# Designing a nanobody against bacterial thioredoxin

The target is bacterial thioredoxin: MASAKEISDNEFNDEVLNSDKVVLVDFWAPWCGPCQAMGSILDKVAEYLKEIKFVKVNVDENPEASNTFGVMSIPTLLIFKEGKVADQMIGLQSEDALKKKLSQIK

The starting nanobody, numbered sequentially rather than by an antibody scheme: QVQLVESGGGLVRPGGSLRLSCAASGSTLTFVLMGWYRQAPGKQRELVARITSGGRPKYADSVKGRFTISRDNAKNAVYLQMNSLKPEDTAVYYCNAYSTEGGPEDYWGQGTQVTVSS

Backbone model:
């Protein structure tokens, strides 16, 4: 089962902004129950959508990216294309909703 | 009103050099990304180089080793040093700046022509 790569604020430029792939960023925290459910769904989707890069950012330890991109609640998923925000999903998303949104980015 | 003003384009022979400059005026916005795109006749606009506010550059494969991007955050300016120019570099070069202050927004310059010909 694939797992989203956990990244820090120091890695964000290289892993997200300068990526050649579409990147989905999961903003989460350990105290957030719905974030855990979102993470499990993302792990399933990542196995089938190999062309998309999945990363996660713990907002308690890494506040810079969430501040820069205006993330006000968790879980929040930001989808980056060519270093810019292409879409946003706030709150827990079903696997089907996630797959549909990601198919529309391309 | 954010306005991106490009300069430095022109006609140059193969093997020559040009330096493109772009400054953002009319705003105190901080730009997460600044960069250069180009479009040749009949082709789609493509990334040439971009640089994060933290100074991390990214280059198209076709320009690596020949072009160098830099920025001056205090001036909200971005620069592209283009060396060893080739005819295939001929295009309109567009300045781009991306801000997230007040929501994600792209700003584009009007473009500057670069022509590499003997």
């Amino acid at each position: 089962m694939a797992s989203a790569k956990e990244i820090s604020d120091n890695e964000f430029n290289d892993e997200v902004l300068n990526s050649d792939k579409v990147v989905l960023v999961d903003f989460w925290a350990p105290w957030c129950g719905p974030c855990q459910a979102m993470g499990s769904i993302l792990d399933k989707v990542a196995e089938y959508l190999k062309e998309i890069k999945f990363v996660k950012v713990n907002v308690d330890e890494n506040p810079e990216a969430s501040n820069t991109f205006g993330v006000m609640s968790i879980p929040t998923l930001l989808i980056f294309k060519e270093g810019k925000v292409a879409d946003q999903m706030i709150g827990l998303q079903s696997e089907d909703a996630l797959k549909k949104k990601l198919s529309q980015i391309k | 009103q954010v306005q991106l003003v490009e300069s430095g384009g022109g006609l140059v022979r193969p093997g020559g050099s040009l330096r493109l400059s772009c400054a953002a005026s009319g705003s105190t916005l901080t730009f997460v990304l600044m960069g250069w795109y180009r479009q040749a006749p009949g082709k789609q606009r493509e990334l040439v180089a971009r640089i994060t506010s933290g100074g991390r550059p990214k280059y198209a494969d076709s320009v690596k080793g020949r072009f160098t991007i830099s920025r001056d955050n205090a001036k909200n300016a971005v620069y592209l040093q283009m060396n060893s120019l080739k005819p295939e570099d001929t295009a309109v070069y567009y300045c781009n700046a991306y801000s997230t202050e007040g929501g994600p927004e792209d700003y584009w310059g009007q473009g500057t022509q670069v022509t590499v010909s003997s």

Every structure and effect on binding here is a computed prediction, plausible perhaps, but not measured.

1. Does R50V in the binder's CDR2 improve or worsen binding? It is predicted to worsen it greatly, so the starting design remains the incumbent. R50 hydrogen bonds to the backbone of target L17 and E82 and rests against E82, whereas the mutant has no reliable placement on the target. Valine is probably too short and nonpolar to serve these backbone groups.

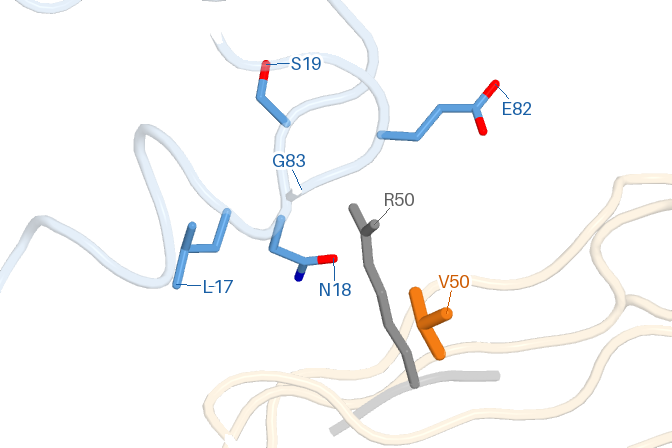
R50V near target L17, N18 and E82, with the old side chain gray, the new one orange and target residues blue. The close-ups each come from a single predicted structure, whose polar contacts are dashed; the text follows the consensus of the predictions, so the two can differ.

2. Does the mutant with G54Y in CDR2 and T100K in CDR3 outperform the incumbent? No, its predicted binding is far worse. G54 only grazes target N13, while T100 hydrogen bonds to the backbone of target T68 and lies against F69. Either larger side chain might crowd the interface, but the mutant's structure is too uncertain to say which matters.

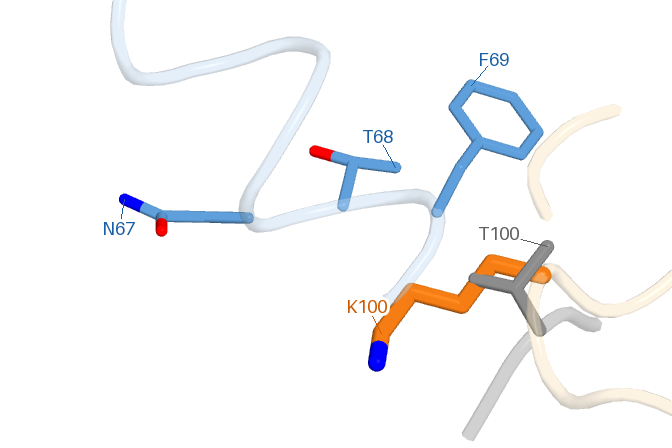
T100K beside target N67, T68 and F69.

3. Is Y98G in CDR3 an upgrade over the incumbent? No, it is a large predicted downgrade. Y98 lies against target K84 and hydrogen bonds to the backbone of V85. Glycine offers neither ring nor hydroxyl and makes the chain more flexible, which may explain why no convincing complex emerges.

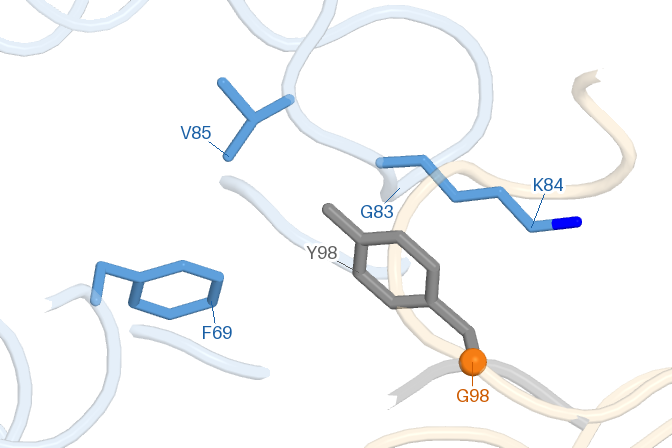
Y98G laid onto the incumbent's pose, near target F69, K84 and V85.

4. Would T100S with D106T, both in CDR3, make the nanobody bind any differently? Yes, it is expected to bind much more weakly, with no dependable pose. Serine keeps a hydroxyl for target T68 but drops a methyl group that may support the contact with F69. D106T removes the charge behind a salt bridge to target K84. That seems the bigger sacrifice, though the pair cannot prove it.

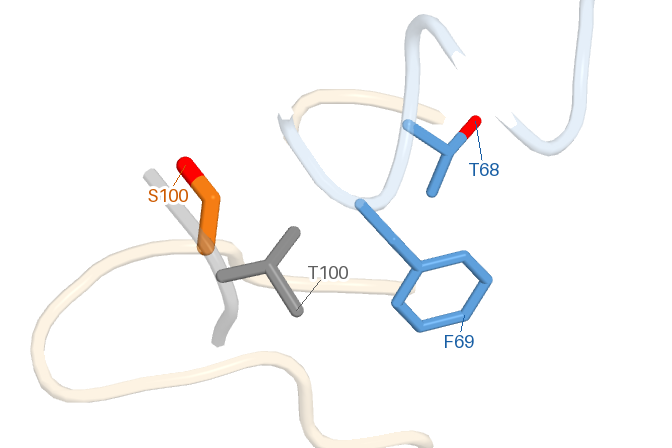
T100S beside target T68 and F69.

5. Does P104R in CDR3 favor binding or disfavor it? It favors binding in the prediction, and this mutant becomes the incumbent. Proline hardly reaches target V85. Arginine settles against it and hydrogen bonds to target Q88 and the backbone of F69, so its length and polar tip appear to recruit partners that proline cannot.

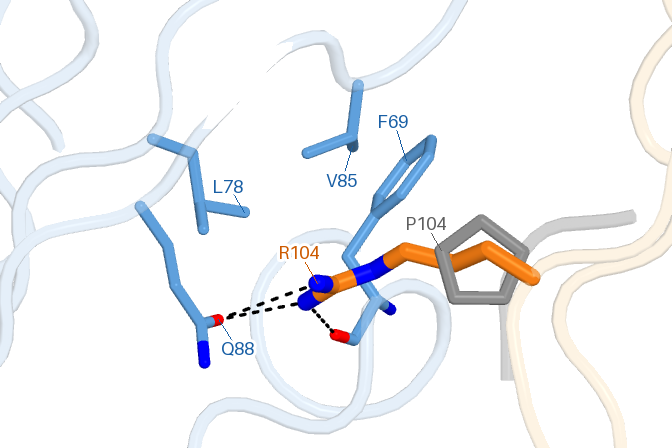
P104R among target F69, L78, V85 and Q88.

6. Do G54S and G55N in CDR2 together improve or worsen binding? They improve predicted binding, and both are carried forward. The contacts do not explain why: S54 skims target N13 just as glycine does, and position 55 has no consistent partner before or after. Replacing two glycines might steady the loop, but that is conjecture.

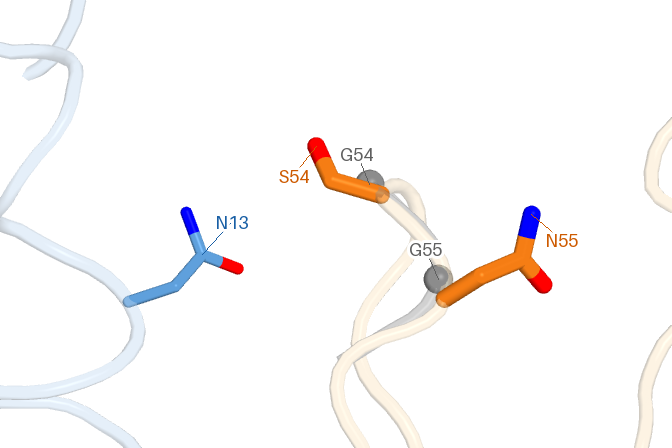
G54S and G55N near target N13.

7. Does the mutant with L33R in CDR1 and Y98I outperform the incumbent? No, it is predicted to underperform badly, and its position on the target is unresolved. L33 sits against target G83 and K84, where arginine would bring a positive charge close to a lysine. Isoleucine cannot reproduce Y98's hydrogen bond to target V85. Either replacement could be responsible.

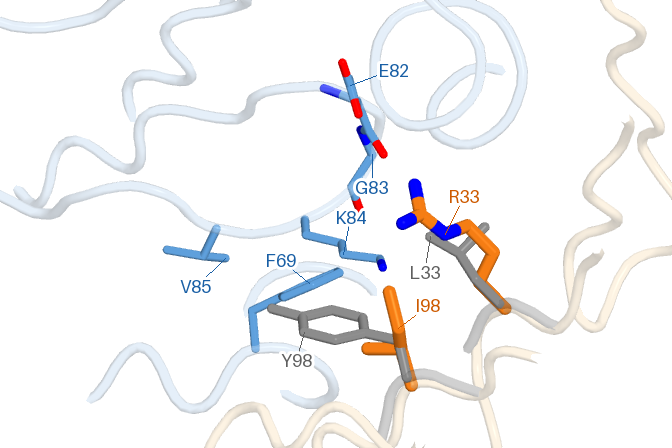
L33R and Y98I overlaid on the incumbent's pose, near target G83, K84 and V85.

8. Is Y98D an upgrade for binding? No, it is a steep computed downgrade, with no trustworthy pose. An acid beside target K84 sounds attractive, but aspartate is much shorter than tyrosine. It probably can neither cover the lysine's hydrocarbon stem nor reach the backbone of target V85.

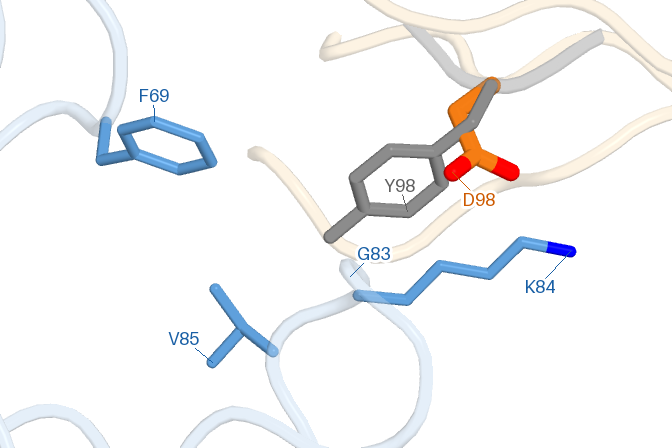
Y98D laid onto the incumbent's pose, beside target K84 and V85.

9. Would R50Q leave the nanobody binding any differently? Yes, it is predicted to bind more strongly and becomes the incumbent. Glutamine keeps the hydrogen bond to the backbone of target L17 and adds one to N18, while giving up the packing against E82. Elsewhere, the binder's framework Y37 gains a hydrogen bond to target E82, and binder K58 gains one to the backbone of target S19. Taken with R50V, this suggests that position 50 needs reach and hydrogen bonding, but not a positive charge.

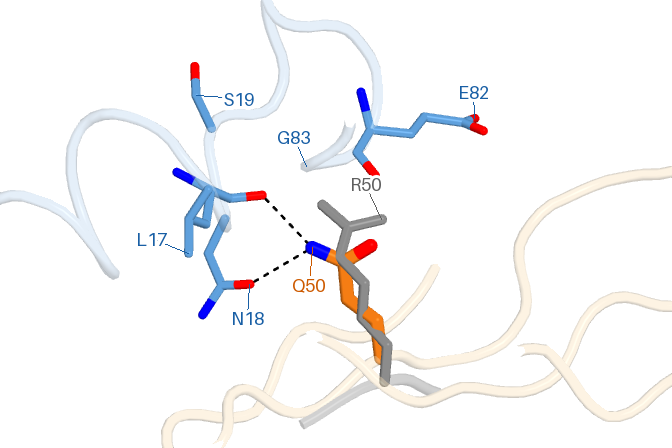
R50Q among target L17, N18, S19 and E82.

10. Does R56K with P57E, both in CDR2, favor binding or disfavor it? The pair strongly disfavors modelled binding and leaves the docking uncertain. R56 leans on target N13, forms a salt bridge with D14 and hydrogen bonds to N18 through its own backbone. Binder P57 only brushes target N18. Lysine keeps the charge but lacks arginine's broad, flat tip, and losing proline may loosen the loop. These possible effects cannot be separated here.

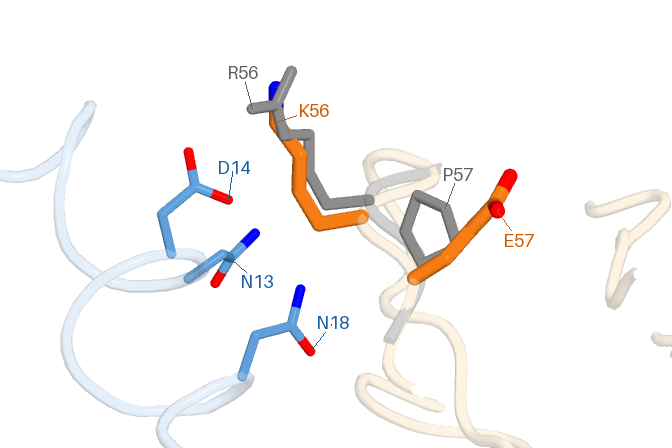
R56K and P57E near target N13, D14 and N18.

11. Does N96T in CDR3 improve or worsen binding? Neither: the prediction looks neutral, and the incumbent keeps N96. The hydrogen bond to target K84 gives way to a glancing contact, while binder L33 gains packing against K84 and binder Y37 against target E82. Those gains may offset the loss.

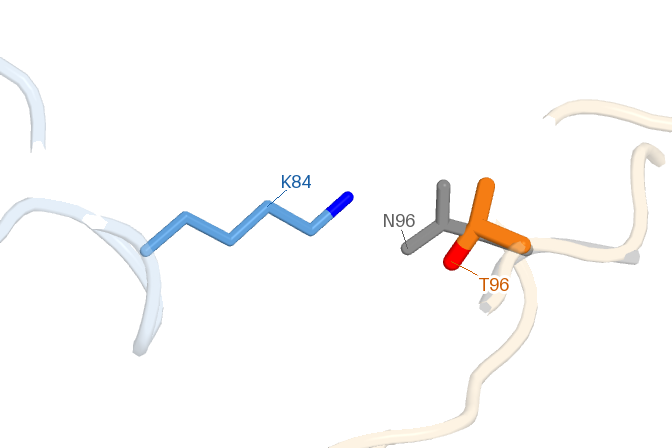
N96T beside target K84.

12. Does the Y98T mutant outperform the incumbent? No, its expected binding falls far short, and no clear binding mode appears. Threonine has a hydroxyl, but holds it close to the main chain. Lying along target K84 while hydrogen bonding to the backbone of V85 seems to take the span of tyrosine's ring.

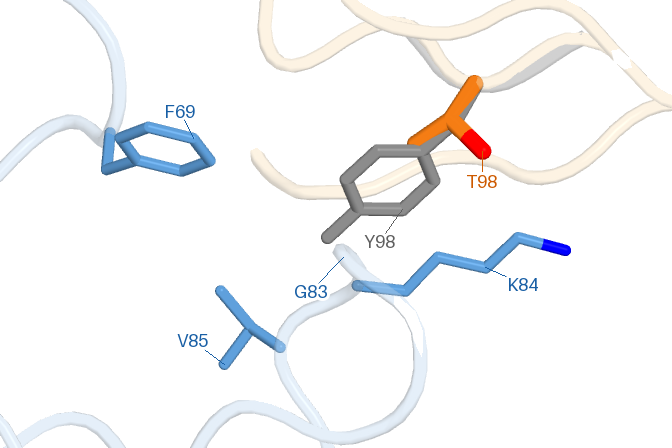
Y98T overlaid on the incumbent's pose, near target G83, K84 and V85.

13. Is K58N in CDR2, combined with Y98H, an upgrade? No, it is a severe predicted downgrade without a credible pose. K58 touches target N18, hydrogen bonds to the backbone of S19 and forms a salt bridge with D20, which neutral asparagine cannot do. Histidine keeps an aromatic ring at position 98 but may fall short of target V85. Either loss, or both, could matter.

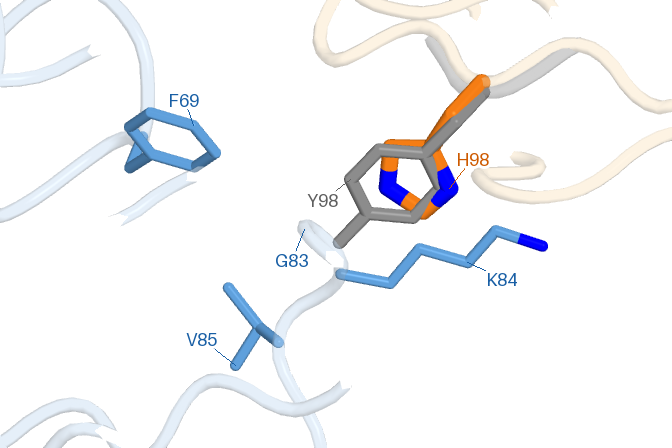
Y98H laid onto the incumbent's pose, near target F69, K84 and V85.

14. Would L33M with N96D change how the nanobody binds? Yes, it is predicted to bind more strongly, and both replacements join the incumbent. Position 33 shifts its packing from target G83 to L17, and position 96 turns a hydrogen bond with target K84 into a salt bridge. Binder V32 also comes to rest on target F69, and framework L47 on target E82. Methionine's flexibility and aspartate's charge both plausibly help, but neither is tested alone.

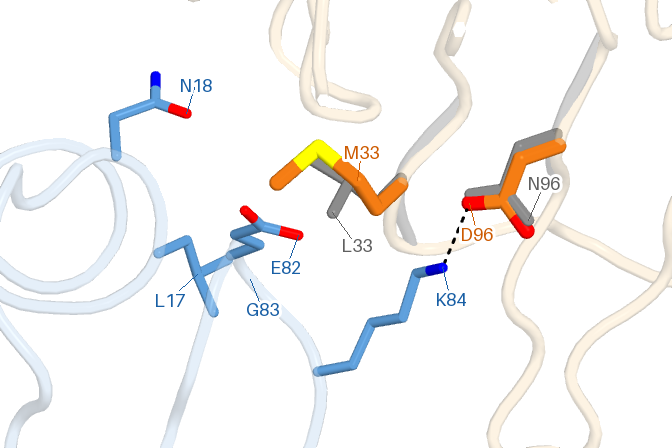
L33M and N96D among target L17, E82, G83 and K84.

15. Does T100V favor binding or disfavor it? It disfavors computed binding, so T100 stays. Valine has nearly threonine's shape and sits against target T68 and F69, but the hydrogen bond to T68's backbone disappears. Because the replacement swaps only a hydroxyl for a methyl, it points to that bond as useful.

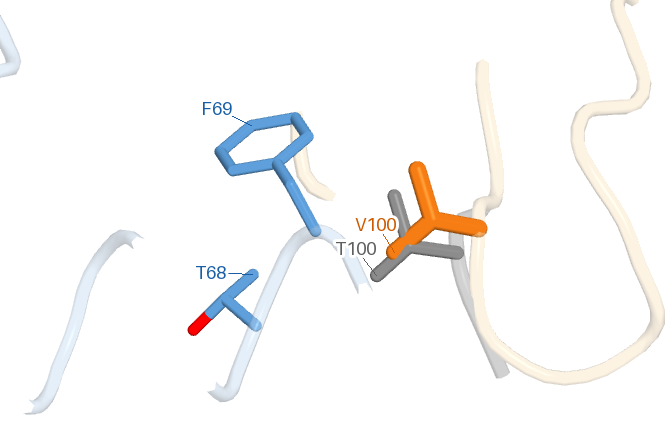
T100V beside target T68 and F69.

16. Does Y98D improve or worsen binding now that the incumbent carries M33, Q50 and D96? It again worsens predicted binding sharply, leaving no well-defined complex. The gains elsewhere apparently cannot make up for tyrosine's contacts with target K84 and V85.

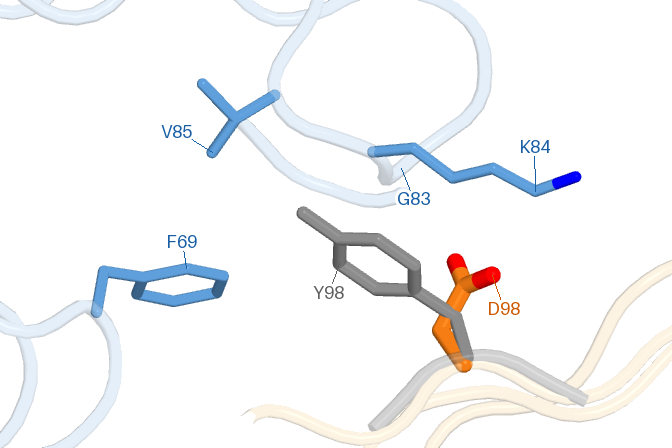
Y98D overlaid on the incumbent's pose, near target F69, G83, K84 and V85.

17. Does the mutant with D96S and Y98N outperform the incumbent? No, it is predicted to bind far worse and cannot be placed with confidence. Serine forfeits the salt bridge to target K84, and asparagine lacks the ring that lies along K84 and carries a hydroxyl to V85. The earlier single replacements suggest that losing Y98 could be enough, though D96S may contribute.

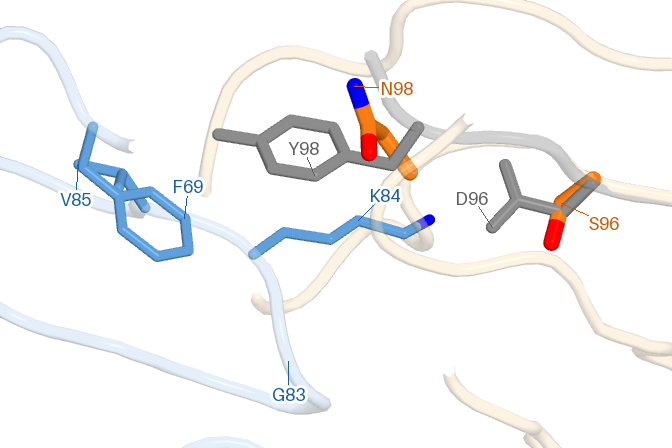
D96S and Y98N laid onto the incumbent's pose, near target K84 and V85.

The best design overall is mutant 14, which carries L33M, R50Q, G54S, G55N, N96D and P104R. Its interface is modelled with confidence, and its predicted binding is far better than that of the starting nanobody.

Its sequence: QVQLVESGGGLVRPGGSLRLSCAASGSTLTFVMMGWYRQAPGKQRELVAQITSSNRPKYADSVKGRFTISRDNAKNAVYLQMNSLKPEDTAVYYCDAYSTEGGREDYWGQGTQVTVSS

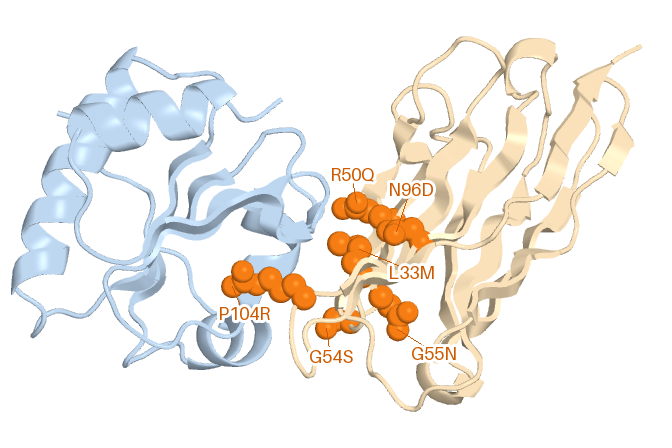
The final complex, with the target pale blue, the binder pale orange and side chains that differ from the start as orange spheres.

What this target appears to want is polar side chains that reach its backbone and charged groups, supported by packing. Around target K84 and V85, the predictions favor tyrosine at binder position 98, flanked by the acids D96 and D106. The evidence is strongest for Y98, since the acids are only examined in paired replacements. Nearby, the predictions favor threonine at 100 for the backbone of target T68, and arginine at 104 for target F69, V85 and Q88.

Along target N13 to D20, they favor glutamine at binder position 50 over arginine, with R56 and K58 retained opposite target D14 and D20. Binder T52, V32 and M33 add packing, while framework Y37 and L47 meet target E82. S54 and N55 are favored as a pair, for reasons the contacts leave open.

The predictions argue against shrinking Y98, putting valine at 50 or removing the hydroxyl at 100. More tentatively, they discourage disturbing the binder's salt bridges, adding bulk at 54 and 100 together, or placing a positive charge at 33, beside target K84.